# Substitutions in a minibinder against a class II aldolase

Target, a class II aldolase from the Terrabacteria group: MRKRLLMTEDDVRRELVQCGTKLADMGLIQGTWGNLSARLDQDFFLITPSGADYYGILPEDIVKVDMRDGTYEAGKHPSSERLMHQLIYLNRPDLGGIVHTHSPYCSVFAACRKDLVTSRLDYPCASYAVSGSRKLAVNVSQIMLGHDGCILSNHGFVCGAADLTAALALAAEAEKAAEEMLK

Starting binder, 72 residues: MDPLELLELIARPYREAWRIEGGPPSEASFITYTAMVQVYEAMGASREEAERRARRLLAELNAELEAEAARN

The predicted pose of the binder on its target:
């Protein structure tokens, strides 16, 4: 929260680009799969573009989306999962960053439709819904009223935190926990 | 958990996703393939062998589902 109050829109765009590169380097997002976003203020968030090459995204490719009605800049191509991010932010005004991954070990949980639960983590598995659909966005946003992340049936993992750096850390922690449970 | 049992636990939800979408969904296919690779590696296969076996199993599931759909 405090960090976001000190950042310009351009600063947030650059942070998104950097975090996308970090997630790709860590193997948490693969190819053009996955997406991430950051809250700009109470009315807007910024999200990665559709078909993102995380090593080639420029700050101008990041898309600003109005949380109130889902509208965005003409001529832009936001992630097909933008409604999921939007509904999470609307339900959770305390979240400033959302990361959606297709990481290998969390993928086993997604493929089996299993909750990721440890002594410290509690990420329920959301029911199956078609990617990019309103049903998926509603299912996830409802779970995240009580949780900071969830496994997505046959899709992947999503989490949110106070800022992008914290959300990235949650995604990495989830992947490590998933790997440890499968040993 | 028995690796063969885990592969079955992976296959069943994929069939449901396939039937809902009327064909192999891109994201469900990728997630299923990725999960199968992890299971085959856990069984002792090299990465290369695990990927080959995962592709084969997914292709067999798709062929089964296509045949099923054609009968209906």
């Amino acid at each position: 929260m405090r960090k976001r109050l000190l950042m310009t829109e351009d600063d947030v765009r650059r942070e998104l680009v950097q975090c996308g590169t970090k997630l790709a380097d860590m193997g948490l997002i693969q190819g053009t799969w996955g997406n991430l976003s950051a809250r700009l203020d109470q009315d807007f968030f910024l999200i990665t573009p559709s078909g993102a090459d995380y090593y080639g995204i420029l700050p101008e490719d990041i898309v600003k989306v109005d949380m109130r009605d889902g509208t965005y800049e003409a001529g832009k191509h936001p992630s097909s999962e933008r409604l999921m991010h939007q509904l999470i932010y609307l339900n959770r005004p305390d979240l400033g960053g959302i990361v959606h991954t297709h990481s290998p070990y969390c993928s086993v949980f997604a493929a089996c439709r299993k909750d990721l639960v440890t002594s410290r983590l509690d990420y329920p598995c959301a029911s199956y819904a078609v990617s990019g659909s309103r049903k998926l966005a509603v299912n996830v946003s409802q779970i995240m009223l009580g949780h900071d992340g969830c496994i997505l049936s046959n899709h992947g993992f999503v989490c949110g935190a106070a800022d992008l750096t914290a959300a990235l850390a949650l995604a990495a922690e989830a992947e490590k926990a998933a790997e440890e449970m499968l040993k | 958990m028995d690796p063969l049992e885990l592969l079955e636990l992976i296959a069943r939800p994929y069939r449901e996703a396939w039937r809902i979408e009327g064909g192999p969904p891109s994201e469900a296919s990728f997630i299923t393939y990725t999960a199968m690779v992890q299971v085959y590696e856990a069984m002792g296969a090299s990465r290369e062998e695990a990927e080959r076996r995962a592709r084969r199993l997914l292709a067999e599931l798709n062929a089964e589902l296509e045949a099923e759909a054609a009968r209906n």

The binder's first helix runs past target Ala111, Cys112 and Arg113 to Tyr128 and Val130. Its second covers the target's helical residues Pro104, Ser107 and Val108 and loops carrying Trp33, His102 and His155.

All structures and binding changes here are computed, not measured. Each design is made from and compared with the reference, the best design so far.

## Design 1: I20V

Does I20V leave binding better or worse than in the reference?

Prediction: Neither; it looks about equal. Valine, in the first helix, rests against target Tyr128 as isoleucine does, so the extra carbon seems dispensable. The reference stays.

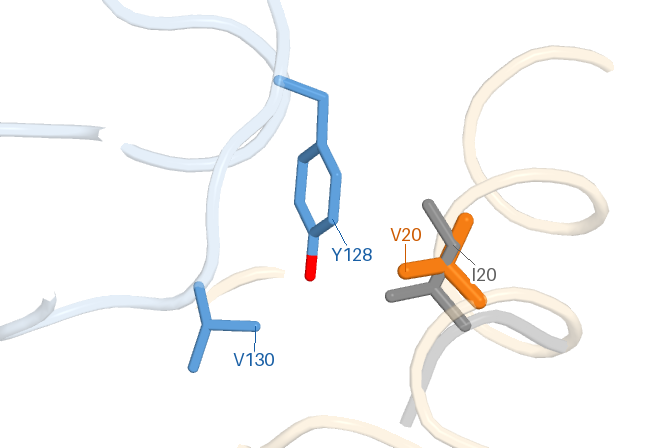
I20V beside target Tyr128 and Val130, with the old side chain gray, the new one orange and target residues blue. Here and below, any dashes link polar atoms that lie close in one sampled model; the description keeps to bonds found in a majority of the models.

## Design 2: I31Y

Is I31Y worth synthesizing for tighter binding?

Prediction: No, it probably binds far worse. Binder Ile31, in the second helix, nestles among target His102, Ser107, Ala110, Ala111, Asn154 and His155. With tyrosine the binder cannot be placed reliably, perhaps because the ring overfills this pocket.

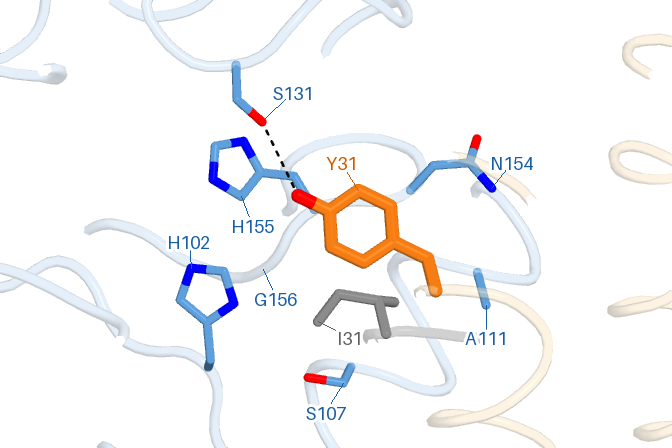
I31Y among target His102, Ser107, Ala111, Asn154 and His155.

## Design 3: E16W, E27L, F30Y

Gain, loss or no change from these substitutions together?

Prediction: A large loss. Binder Trp16 touches target Arg113 and Tyr128 but gives up the salt bridge to Arg113. Leu27 keeps its packing but cannot hydrogen-bond to target Ser131 and His155. Tyr30 trades packing on target Gln30 and Trp33 for a hydrogen bond to that glutamine. Binder Ile31 also leaves target Ala110. No single substitution can be blamed.

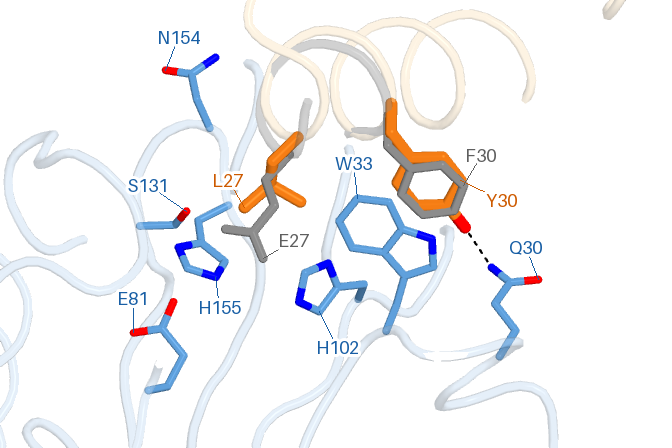
E27L and F30Y near target Gln30, Trp33, Ser131 and His155.

## Design 4: E21F

Would I regret ordering E21F?

Prediction: Probably; binding gets much worse. Binder Glu21, in the first helix, hydrogen-bonds to target Tyr128 and lies against Val130. Phenylalanine cannot make that bond, which may be why the modelled complex becomes uncertain.

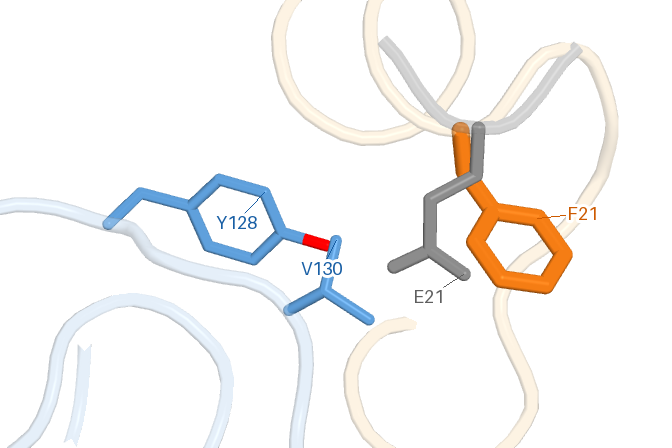
E21F beside target Tyr128 and Val130.

## Design 5: I31M

Does I31M strengthen or weaken binding?

Prediction: It weakens it greatly. Methionine keeps most of isoleucine's neighbours but loses target His102, and binder Thr34 comes away from target Ser107. Taken with tyrosine, this suggests the pocket prefers a compact, branched shape, and hydrophobicity alone is insufficient.

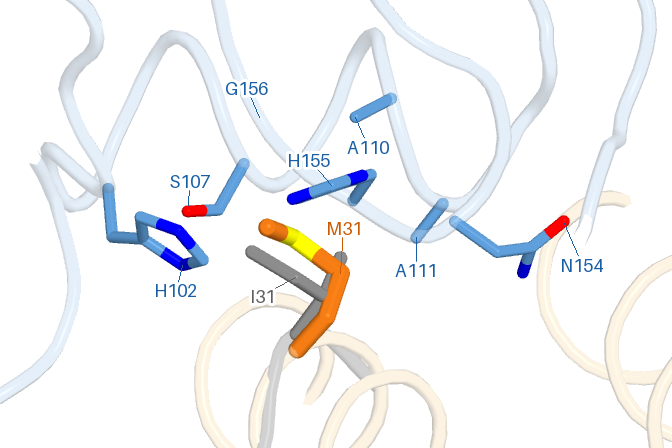
I31M among target His102, Ser107, Ala111, Asn154 and His155.

## Design 6: T34I

Is T34I worth making for higher affinity?

Prediction: Probably not; binding looks unchanged. Both branched side chains sit against target Pro104 and Ser107 from the second helix, so threonine's hydroxyl appears unimportant. The reference keeps Thr34.

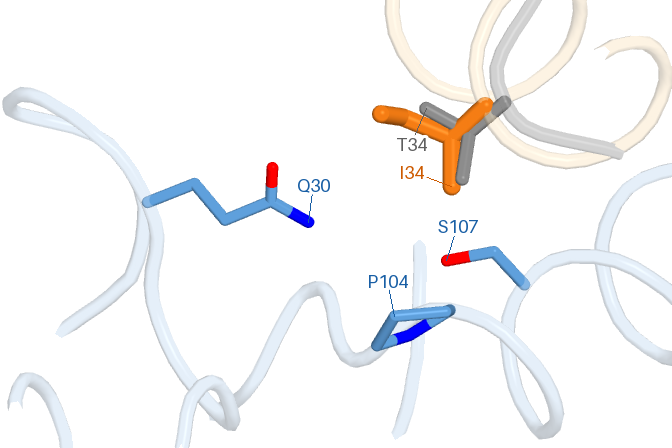
T34I beside target Gln30, Pro104 and Ser107.

## Design 7: E21K

Gain, loss or no change from E21K?

Prediction: A large loss. Lysine holds no lasting target contact, giving up both Tyr128 and Val130. Like phenylalanine, it cannot accept a hydrogen bond from the tyrosine hydroxyl, a plausible shared cause.

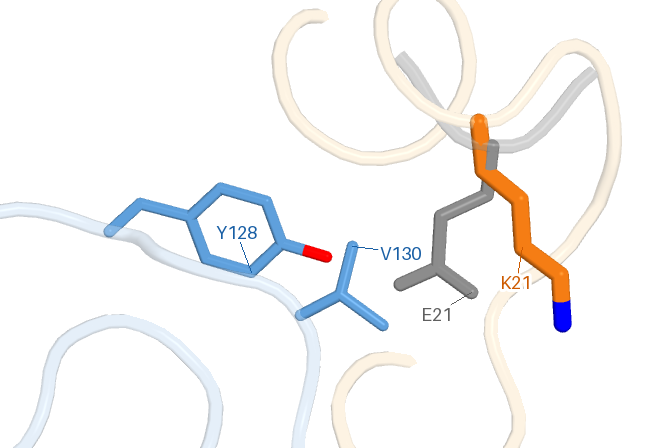
E21K beside target Tyr128 and Val130.

## Design 8: E21M, F30M, T34F

Would I regret ordering this combination?

Prediction: Probably; binding is far weaker. No dependable complex emerges, so the new contacts are unknown. The design removes the carboxylate facing target Tyr128 and the ring against Trp33, and adds bulk by Pro104 and Ser107. Losing binder Glu21 could suffice, but the effects cannot be separated.

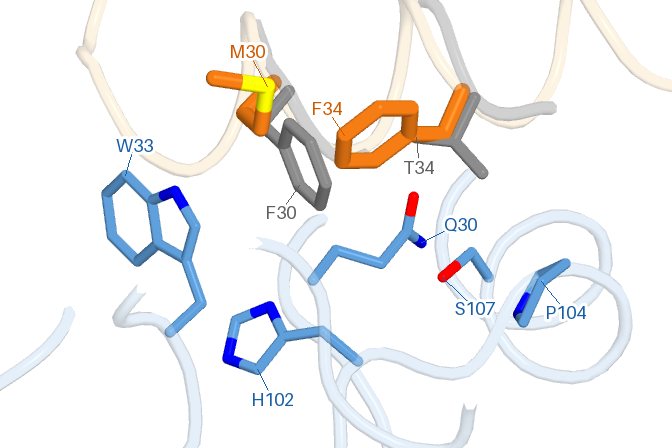
F30M and T34F near target Gln30, Trp33, Pro104 and Ser107.

## Design 9: F30Q

Does F30Q leave binding better or worse?

Prediction: Better. Binder Phe30 lies against target Gln30 and Trp33. Glutamine keeps only the tryptophan contact but adds a hydrogen bond to target His102, suggesting that a slimmer, polar side chain suits this partly polar spot. This design becomes the reference.

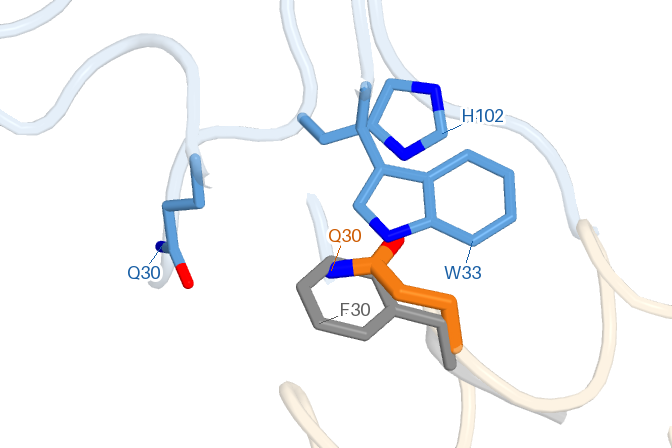
F30Q near target Gln30, Trp33 and His102.

## Design 10: E16D, S26E, Q38M

Is this combination worth synthesizing?

Prediction: Yes, it likely binds more tightly. Binder Asp16 preserves the salt bridge to target Arg113 and also packs against it. Glu26 leans on target Trp33, which serine only grazes. Met38 covers target Pro104, Tyr105 and Val108 as glutamine does, perhaps matching their nonpolar surface better. The credit cannot be divided, and all three enter the reference.

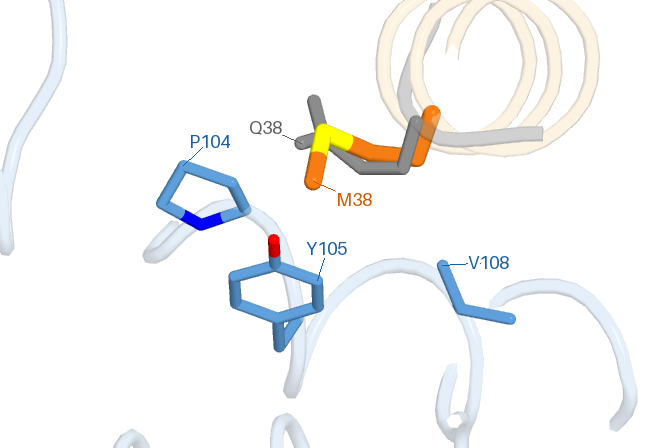
Q38M against target Pro104, Tyr105 and Val108.

## Design 11: Q30H

Gain, loss or no change from Q30H?

Prediction: No change. Histidine keeps glutamine's contacts, adding a hydrogen bond to target Trp33 and packing against His102. The contacts do not explain why this brings no benefit. The reference keeps glutamine.

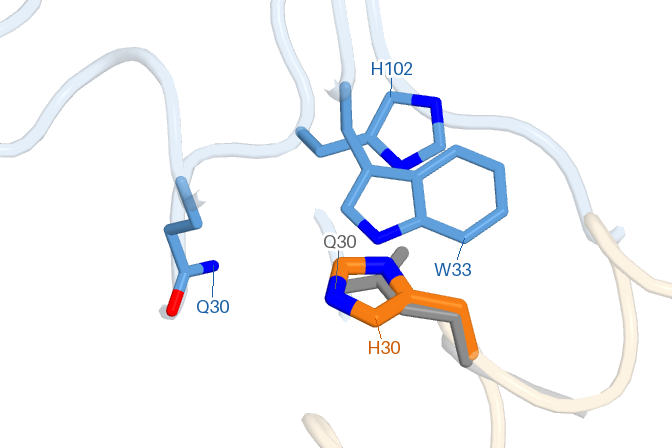
Binder Q30H near target Gln30, Trp33 and His102.

## Design 12: I10W, P13Q, A35W

Would I regret ordering these together?

Prediction: Probably; binding drops sharply. In the reference, binder Ile10 meets target Ala111, Pro13 meets Cys112 and Arg113, and Ala35 meets Val108. The variant has no trustworthy placement. Tryptophans may crowd these close contacts, though no substitution is isolated.

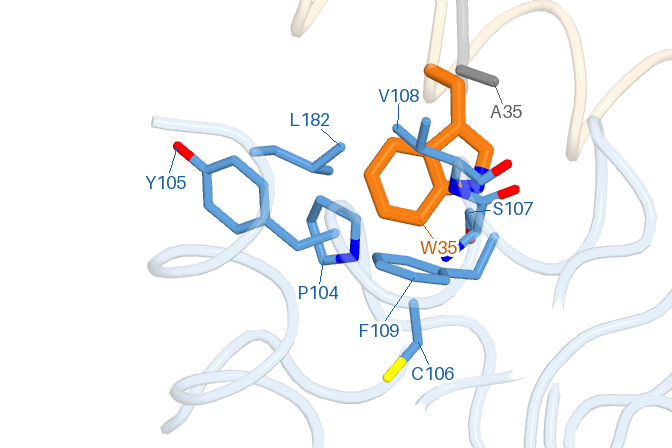
A35W near target Tyr105, Val108 and Phe109, with the variant laid onto the earlier design's pose.

## Design 13: L6E

Does L6E strengthen or weaken binding?

Prediction: It weakens it. Binder Leu6, early in the first helix, only brushes target Cys112; glutamate instead skims Val108 and Leu182. A charge beside these nonpolar residues may be costly, though such faint contacts explain little. Elsewhere, binder Glu27 shifts its packing from target Ser131 to His102.

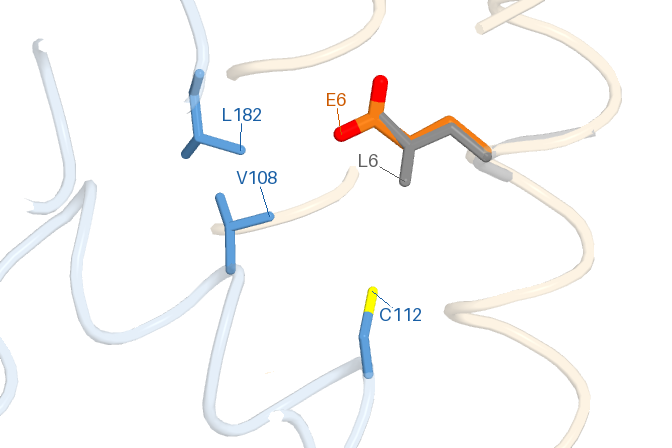
L6E near target Val108, Cys112 and Leu182.

## Design 14: E26R, E27V, Q30L

Is this variant worth making for tighter binding?

Prediction: Probably not; binding looks about the same. All three positions still touch target Trp33. Binder Val27 loses the hydrogen bonds to target Ser131 and His155 but also removes a negative charge near Glu81, while Leu30 loses the bond to His102. These effects may offset one another, or packing may matter more here than hydrogen bonding. The reference stays.

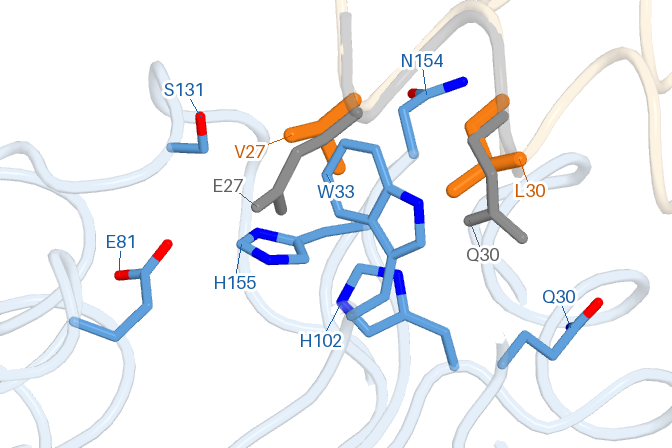
E27V and Q30L near target Trp33, Glu81, His102, Ser131 and His155.

## Design 15: P13N

Gain, loss or no change from P13N?

Prediction: Gain. Asparagine retains proline's packing and backbone hydrogen bond with target Arg113, and replaces packing on Cys112 with hydrogen bonds to the backbone of Ala111 and Cys112. Its amide probably satisfies exposed carbonyls at the end of that target helix. Binder Met1 also settles against target Phe109, Lys114 and Met181, while Ile31 leaves Ala110. This becomes the reference.

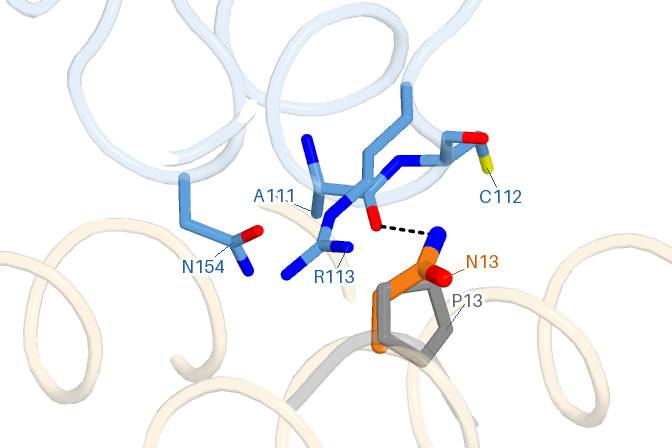
P13N near target Ala111, Cys112, Arg113 and Asn154.

## What this target wants

The best design is design 15, carrying P13N, E16D, S26E, F30Q and Q38M. Its modelled interface is confident, and it is predicted to bind far better than the starting binder.

Final binder: MDPLELLELIARNYRDAWRIEGGPPEEASQITYTAMVMVYEAMGASREEAERRARRLLAELNAELEAEAARN

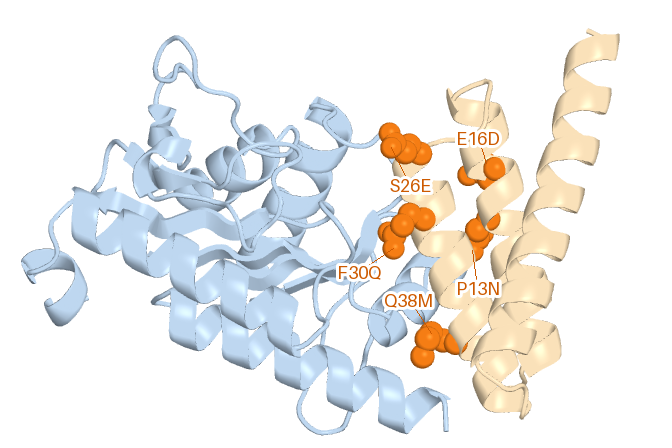
The final complex, target pale blue and binder pale orange, with side chains that differ from the start as orange spheres.

The predictions favor keeping binder Ile31 in the pocket by target His102 and His155, and Glu21 as a hydrogen-bond acceptor for target Tyr128. They favor asparagine at binder position 13, facing the target backbone, and glutamine or histidine over phenylalanine at 30. Asp16 by target Arg113, Glu26 on Trp33 and Met38 on the patch around Val108 are favored as a set. Binder positions 20 and 34 accept modest branched side chains, and Glu27 appears replaceable, at least alongside changes to its neighbours.

The predictions argue against tyrosine or methionine at binder position 31, phenylalanine or lysine at 21, and glutamate at 6. Added aromatic bulk also deserves caution, although most of that evidence comes from combined substitutions.